The target is a protein from Clostridiaceae annotated as a sensory transduction regulator, and the sequence used here may be just one of its domains.

Target sequence: MLLKNKFIKYMCINKIPFKENEDTVFLQIKGNSKDKYELYVRFEDENIAVGLMNALAFDKSKEIEVLEVLNELNSLEDNYIKFRSLDDMIIADTIIPITDKSVNFRKLEKFVLDFVSTLEMYLQDIYEVIE

The site lies on a set of strands and their adjoining loops. It offers nonpolar side chains, including Phe26, Met53, Leu86, Met89 and Ile91, alongside charged ones such as Glu22, Asp23, Glu38, Arg84 and Asp87. The binder is a 70-residue minibinder that meets this surface with its first two helices.

Starting binder sequence: QSARERYLEIFAGWLLWKIEEAIKAAEEGEGSEEAIEEEKEYLKKIAKILVKASPKYRSEILEALNKLLQ

This is the structural model for those sequences.
């Protein structure tokens, strides 16, 4: 059984709204600041990717400043979120390796919530550098 | 599949879903007129980025935008 289908069943049972698109599930998660975050959870062969879908677009003229901030955030010891620049957008995601086929979906949900909390620690620095 | 193609695929799917939700919200009268217009402008901005970044999704995104903006 595909892990995605089991996670979808878990979300249906727990009445968590979602949208499925191929290997990806889109979620809306409320953060501590009452902001709503658009996230994706993508099920790959050997890992699960969790990432932010809110568009963090920046003007090309700010690219150097953006890359400096992203490098600084990626260098923080307690930060597990990878920040990348692709096509003048900032991508924030992380990857969870799948070490067995029995995934605890309560733990996966908790990880998604922790991703939002962790992301909130860094978003102000990103907002200040992008326009 | 490159990391760029993977991200564009995910982002395009997300955008089309958000446009569908915005159409439903407008048809059902959810939210203020100001909130509806702000969402439309936000989605147009994102769509411009994706259409420029990937010709593959251009037609689908533009068609969805036309429905949203009529």
């Amino acid at each position: 059984m595909l892990l995605k289908n089991k996670f979808i069943k878990y979300m249906c049972i727990n009445k968590i709204p979602f949208k499925e698109n191929e290997d990806t599930v889109f979620l809306q998660i409320k953060g501590n600041s009452k902001d709503k975050y658009e996230l994706y959870v993508r099920f790959e062969d050997e890992n699960i990717a969790v990432g932010l879908m809110n568009a963090l677009a920046f003007d090309k003229s700010k690219e150097i400043e953006v890359l400096e901030v992203l490098n600084e955030l990626n260098s923080l010891e307690d930060n597990y979120i990878k920040f990348r620049s692709l096509d003048d957008m900032i991508i924030a995601d992380t990857i969870i390796p799948i070490t067995d086929k029995s995934v605890n979906f309560r733990k996966l949900e908790k990880f998604v919530l922790d991703f939002v909390s962790t992301l909130e620690m860094y978003l102000q620095d990103i907002y200040e550098v992008i326009e | 599949q490159s990391a760029r193609e993977r991200y564009l695929e995910i982002f395009a799917g997300w955008l089309l879903w958000k446009i569908e939700e915005a159409i439903k919200a407008a048809e059902e009268g959810e939210g203020s007129e100001e909130a509806i217009e702000e969402e439309k402008e936000y989605l147009k901005k994102i769509a411009k980025i994706l259409v420029k970044a990937s010709p593959k999704y251009r037609s689908e995104i533009l068609e969805a935008l036309n429905k949203l903006l009529q």

All structures and changes in binding described here are computed predictions, not measurements.

## Step 1: F11A, E20D and E21D

Together, these mutations in helix 1 are predicted to be neutral. The binder's Phe11 rests against the target's Met53, Ala55 and Met89, whereas alanine only grazes Met53. Position 20 makes no lasting contact in either form, but the new Asp21 forms a salt bridge with the target's Lys19. Either the aromatic ring is dispensable or gains elsewhere offset its loss. The starting design is kept.

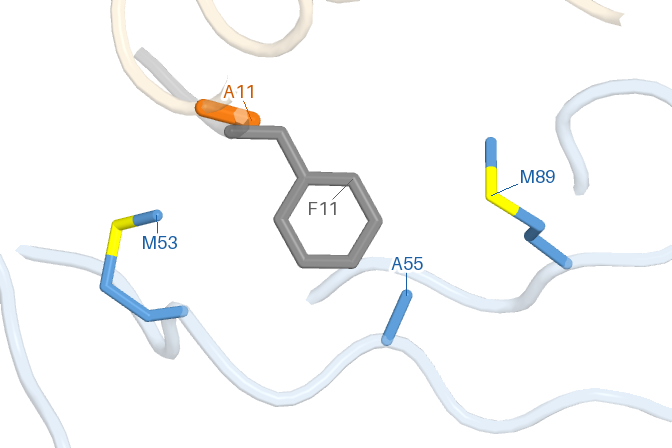
F11A beside the target's Met53, Ala55 and Met89, with the old side chain in gray, the new one in orange and target residues in blue. Here and below, any dashes link polar atoms that lie close in one sampled model; the description keeps to bonds found in a majority of the models.

## Step 2: K18V

K18V is predicted to weaken binding and is not kept. Lys18, on helix 1, forms a salt bridge with the target's Glu38, which a short, uncharged valine cannot do. That loss is a plausible cause, although the variant cannot be placed reliably on the target.

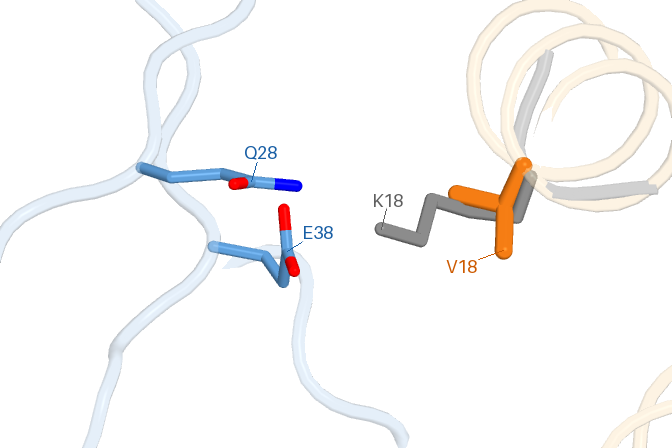
K18V laid onto the earlier design's pose, near the target's Gln28 and Glu38.

## Step 3: E9R and W14R

With E9R and W14R, predicted affinity falls sharply, and the pair is discarded. In helix 1, Glu9 pairs with the target's Arg42 while lying near the like-charged Glu22, and Trp14 covers the target's Phe26, Glu38 and Met53. The variant has no dependable modelled structure. Charge reversal beside Arg42 and loss of the broad indole ring could each be responsible.

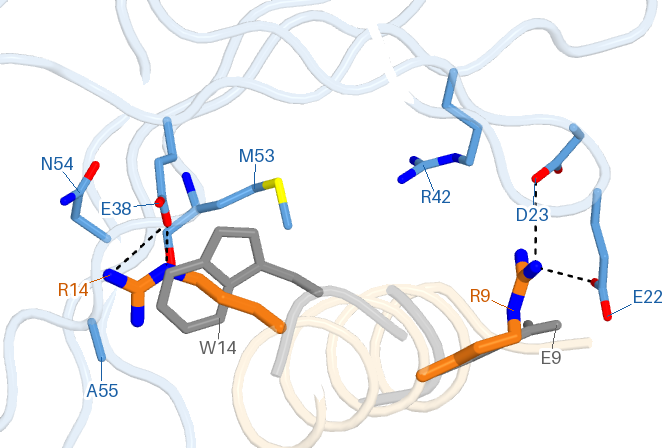
W14R and E9R, with target residues including Glu22, Glu38, Arg42 and Met53.

## Step 4: R4A

R4A leaves predicted binding essentially unchanged. Near the start of helix 1, Arg4 forms a salt bridge with the target's Asp87. Alanine gives this up, but both it and the binder's Leu8 now touch the target's Leu86, suggesting that nonpolar contact can substitute for the ion pair. Arg4 stays.

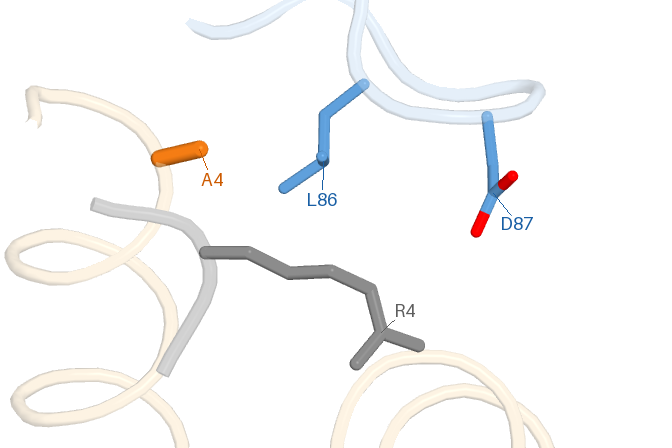
R4A beside the target's Leu86 and Asp87.

## Step 5: Y7L

Y7L is also predicted to be neutral. Tyrosine and leucine both reach from helix 1 to the target's Ile91, and in the variant the binder's Phe11 touches it too. An aliphatic side chain apparently serves this nonpolar patch about as well as the phenol ring. The starting design remains the best design so far.

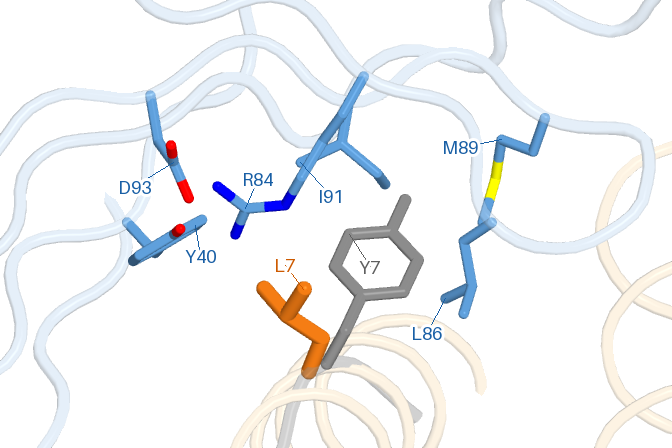
Y7L among target residues including Tyr40, Leu86, Met89 and Ile91.

## Step 6: A3E

A3E is predicted to strengthen binding. Ala3 has no persistent contact with the target, but the longer, negatively charged glutamate reaches the target's Arg84. This salt bridge seems to outweigh the nearness of the target's Asp93. The binder's Tyr7 also gains contact with the target's Tyr40, and its Lys52 pairs with the target's Asp88. This variant becomes the best design so far.

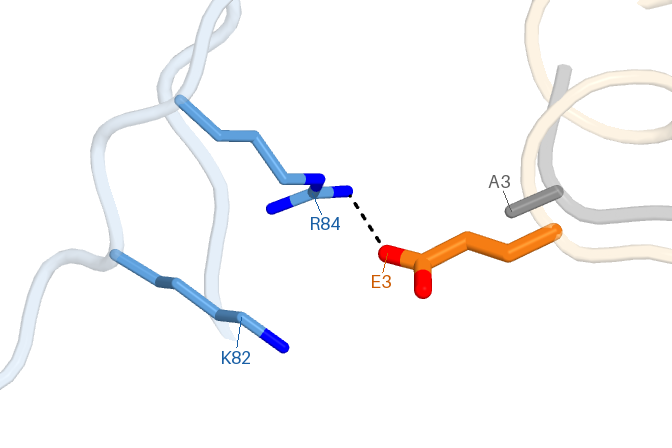
A3E near the target's Lys82 and Arg84.

## Step 7: I10K and Y42F

Predicted binding is weaker with I10K and Y42F. Ile10, on helix 1, sits against the target's Phe26, Tyr40, Arg42 and Met53, and lysine trades that packing for salt bridges with Glu22 and Asp23. On helix 2, the binder's Tyr42 hydrogen-bonds to the backbone of the target's Ala55. Phenylalanine lacks the hydroxyl and leans on Asn54 instead.

The binder's Glu9 also loses its salt bridge. The new ion pairs apparently do not repay these losses, and the pair is not kept.

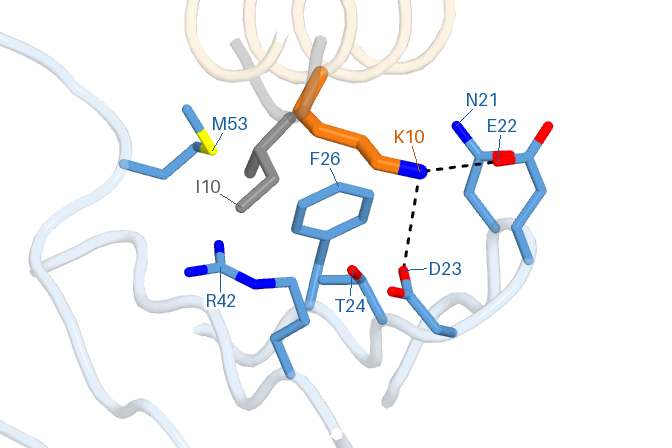
I10K among target residues including Glu22, Asp23, Phe26 and Met53.

## Step 8: F11Q

F11Q is predicted to be strongly deleterious and is dropped. Phe11 lies against the target's Met53 and Met89, and the glutamine variant yields no trustworthy pose. Since alanine was tolerated in step 1, lost bulk alone is an unlikely explanation. More probably, a polar amide is costly to bury beside these methionines.

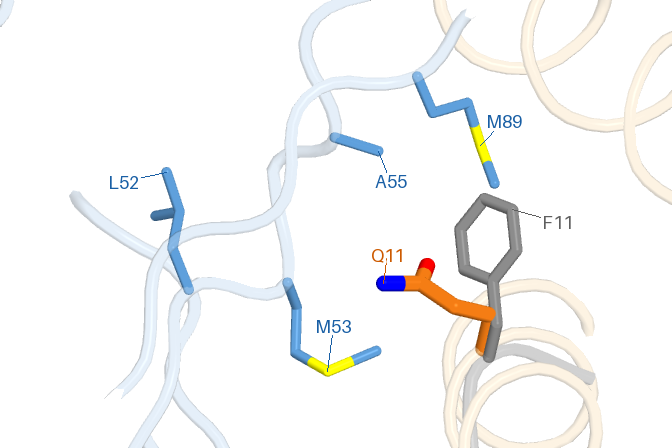
F11Q near the target's Leu52, Met53, Ala55 and Met89.

## Step 9: G13M

The predicted effect of G13M is neutral. Gly13, in helix 1, only brushes the target's Asn21 and Phe26, while methionine packs against both. Elsewhere, the salt bridge from the binder's Lys52 disappears. There is evidently room for a side chain here, but filling it with methionine brings no net gain, and glycine stays.

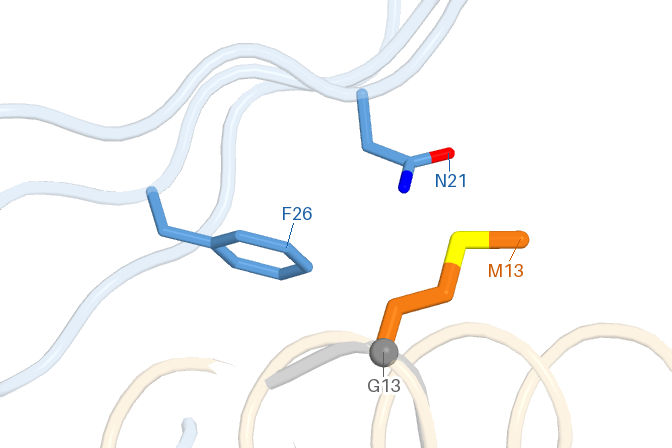
G13M beside the target's Asn21 and Phe26.

## Step 10: E3L and K45L

Predicted binding is about the same with E3L and K45L. Leu3 replaces the salt bridge to the target's Arg84 with packing against that residue, and removes the like-charge pairing with Asp93. On helix 2, Lys45 scarcely reaches the target's Ala57, and leucine makes no regular contact. Reaching Arg84 may therefore matter more than carrying a charge, though neither mutation is tested alone. Neither is carried forward.

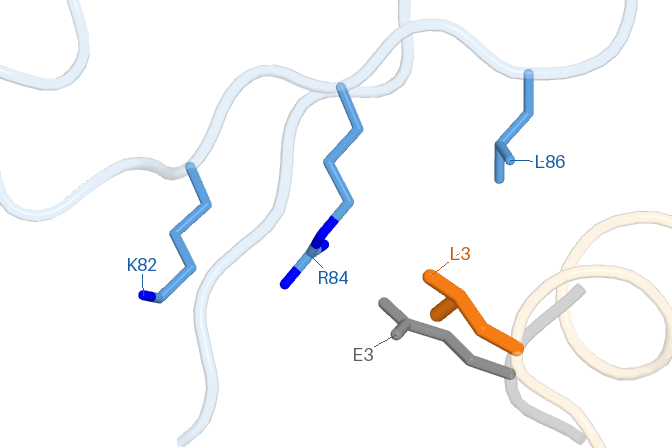
E3L near the target's Lys82, Arg84 and Leu86.

## Step 11: K18R

K18R is predicted to weaken binding. Like lysine, arginine packs against the target's Glu38 and forms a salt bridge with it, so the local contacts do not explain the result. The binder's Lys52 loses its salt bridge, but that also happens in the neutral steps 9 and 10. Positive charge alone seems insufficient at position 18, and lysine is retained.

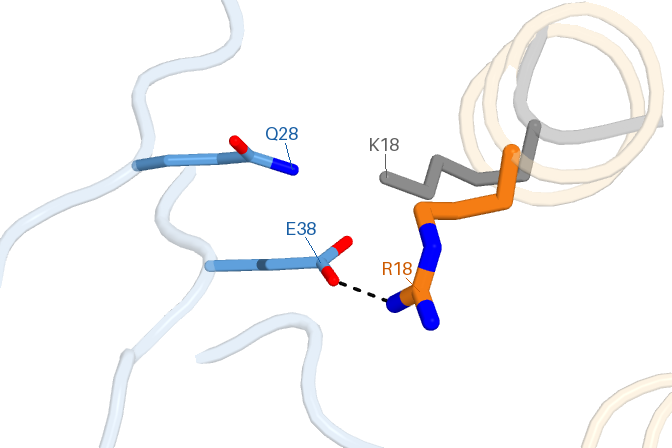
K18R beside the target's Gln28 and Glu38.

## Step 12: Y7W, G13A and I46Q

With Y7W, G13A and I46Q, predicted affinity rises substantially. Tyr7 contacts the target's Tyr40, Leu86, Met89 and Ile91, while the larger tryptophan spans Met53, Leu86 and Ile91. Ala13 sets a methyl group against the target's Phe26, and alanine generally favors a helix more than glycine does.

On helix 2, Ile46 simply rests on the target's Ala55. Glutamine keeps that contact, adds Asn54 and hydrogen-bonds to the Ala55 backbone. The binder's Phe11, Trp14 and Ile49 also gain contacts with this loop, although Glu9 loses its salt bridge. A closer fit to the loop may explain the gain, but no single mutation can be credited. All three enter the best design so far.

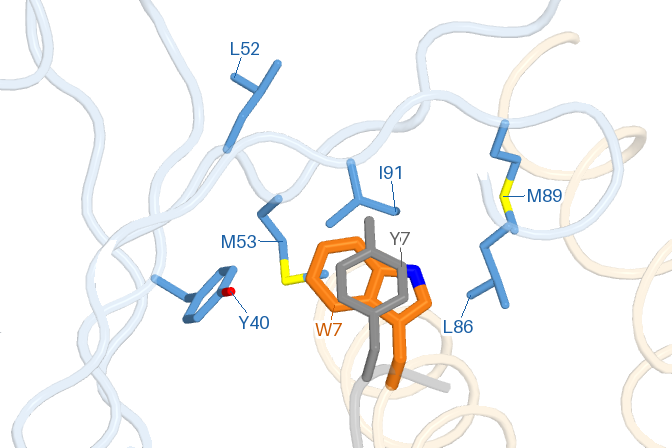
Y7W among target residues including Tyr40, Met53, Leu86 and Ile91.

## Step 13: R6Y, A13V and Q46S

Predicted binding is reduced by R6Y, A13V and Q46S, and none is kept. In helix 1, Tyr6 preserves the contact with the target's Arg42 without the like-charge pairing of Arg6, and Val13 touches Asn21 as well as Phe26. Ser46, however, hardly reaches the target's Ala55 and loses glutamine's backbone hydrogen bond. The binder's Trp14 also loses its hydrogen bond to the target's Glu38. These losses, perhaps with valine's poorer helix propensity, could account for the decline.

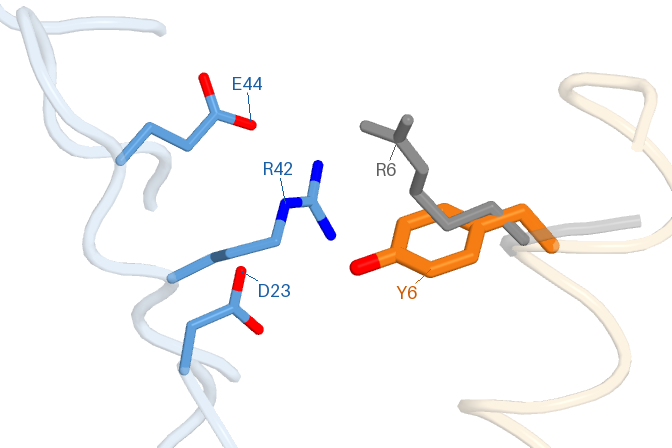
R6Y near the target's Asp23, Arg42 and Glu44.

## Step 14: W7F, W17Y and K18N

W7F, W17Y and K18N together are predicted to weaken binding greatly and are discarded. All three shrink side chains along helix 1: Trp7 on the target's Met53, Leu86 and Ile91, Trp17 on its Lys19 and Phe26, and Lys18 on its Glu38. The variant's placement is uncertain, so its contacts are unknown. Losing the charge at position 18 is one suspect, given step 2, but the smaller rings may contribute.

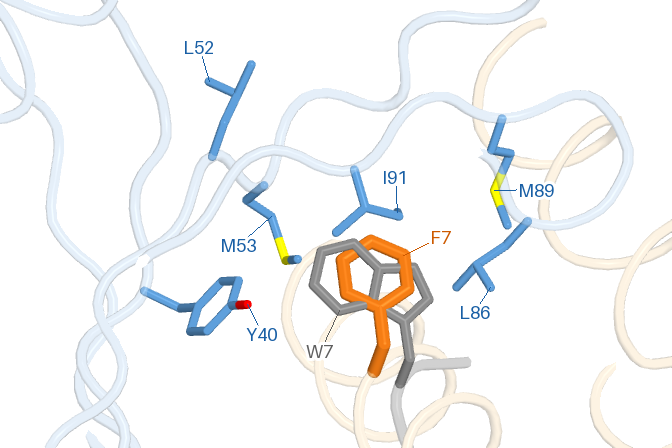
W7F among target residues including Met53, Leu86, Met89 and Ile91.

## Step 15: K18Y

K18Y brings a large fall in predicted affinity. Tyrosine still packs against the target's Glu38 and hydrogen-bonds to both Glu38 and Gln28, but the salt bridge is gone, as is the hydrogen bond from the binder's Trp14 to Glu38. Neutral hydrogen bonds appear to be a poor substitute for that arrangement. Given the valine and arginine results, lysine's charge and slender shape may both matter, and it stays.

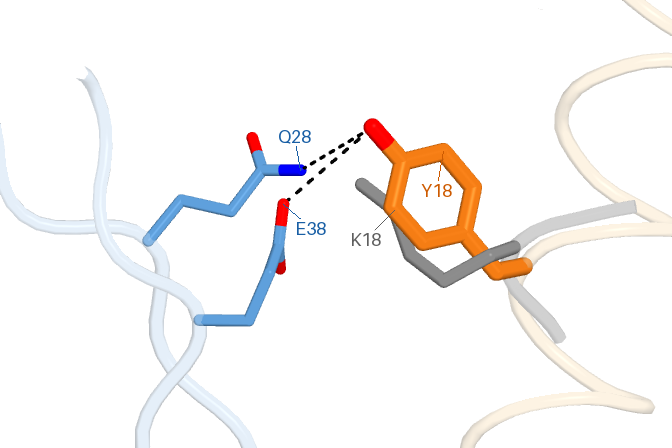
K18Y beside the target's Gln28 and Glu38.

## Step 16: R4Q and F11K

R4Q and F11K are jointly predicted to be deleterious. Gln4 keeps contact with the target's Leu86 but loses the salt bridge to Asp87, a loss tolerated in step 4. Lys11 packs against the target's Met53 and hydrogen-bonds to its backbone, but gives up Ala55, while the binder's Trp7 loses Leu86. In light of step 8, a charge in this nonpolar setting is the likelier cause. Neither mutation is kept.

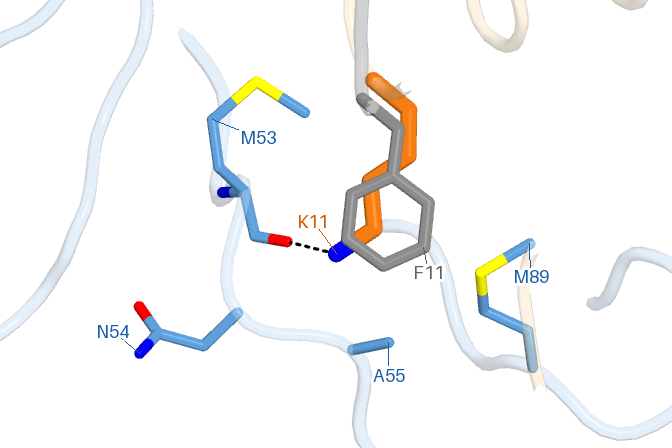
F11K near the target's Met53, Asn54, Ala55 and Met89.

## Step 17: I10K and Y42F

I10K and Y42F, now made in the design from step 12, are predicted to be beneficial and are kept. Lys10 again forms salt bridges with the target's Glu22 and Asp23. This time it also hydrogen-bonds to Asn21, while its hydrocarbon stem lies on Thr24 and preserves isoleucine's packing against Phe26 and Met53. The binder's Tyr42 only skims the target's Glu38 and Asn54, and phenylalanine settles against Asn54.

The contrast with step 7 probably reflects the changed background. The binder's Tyr42 no longer has a hydrogen bond to lose, Gln46 now bonds to the target's Ala55, and the Glu9 salt bridge is already gone. The same mutations can thus cost less and gain more in a different setting.

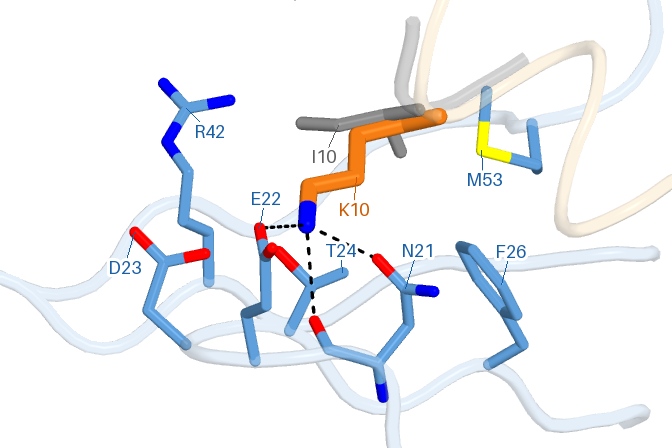
I10K among target residues including Asn21, Glu22, Asp23, Thr24, Phe26 and Met53.

## The resulting design

The best design overall comes from step 17 and carries A3E, Y7W, I10K, G13A, Y42F and I46Q. Its predicted binding is much stronger than that of the starting design, and its interface is modelled with confidence.

Final binder sequence: QSERERWLEKFAAWLLWKIEEAIKAAEEGEGSEEAIEEEKEFLKKQAKILVKASPKYRSEILEALNKLLQ

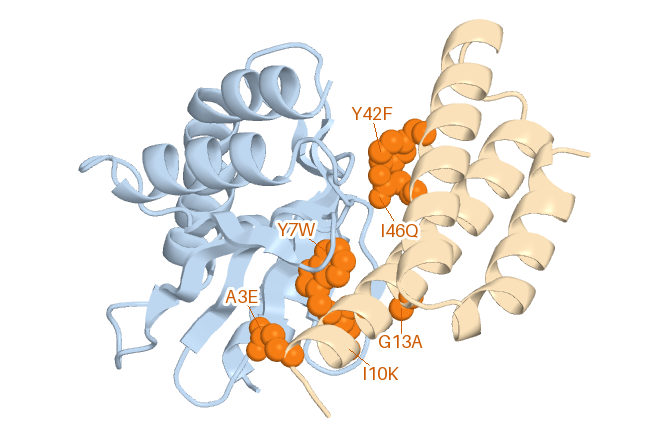
The whole final complex, with the target in pale blue, the binder in pale orange and side chains that differ from the start as orange spheres.

## What this target wants from a binder

The predictions favor a first helix that lays large nonpolar side chains across the site: Trp7 on the target's Met53, Leu86, Met89 and Ile91, Trp14 on Phe26 and Met53, and Trp17 on Phe26 and the Pro17 to Lys19 stretch. Between them, binder position 11 is best kept nonpolar, and alanine suits position 13.

Around this core, they favor lysine at binder position 18, facing the target's Glu38, and a side chain at position 3, such as glutamate, that reaches the target's Arg84. Lys10 suits the acidic Glu22 and Asp23, but is favored only where it also keeps its packing. On helix 2, the preferred combination is Phe42 against the target's Asn54, Gln46 bonded to the Ala55 backbone, and Ile49 on Ala55, Ala57 and Met89. The salt bridge from the binder's Arg4 appears optional.

The predictions argue against polar or charged side chains at binder position 11 and against replacing Lys18, even with arginine. Less certainly, because other mutations accompany them, they disfavor arginine at positions 9 and 14, smaller rings at 7 and 17, and a side chain at 46 too short to reach the target's backbone.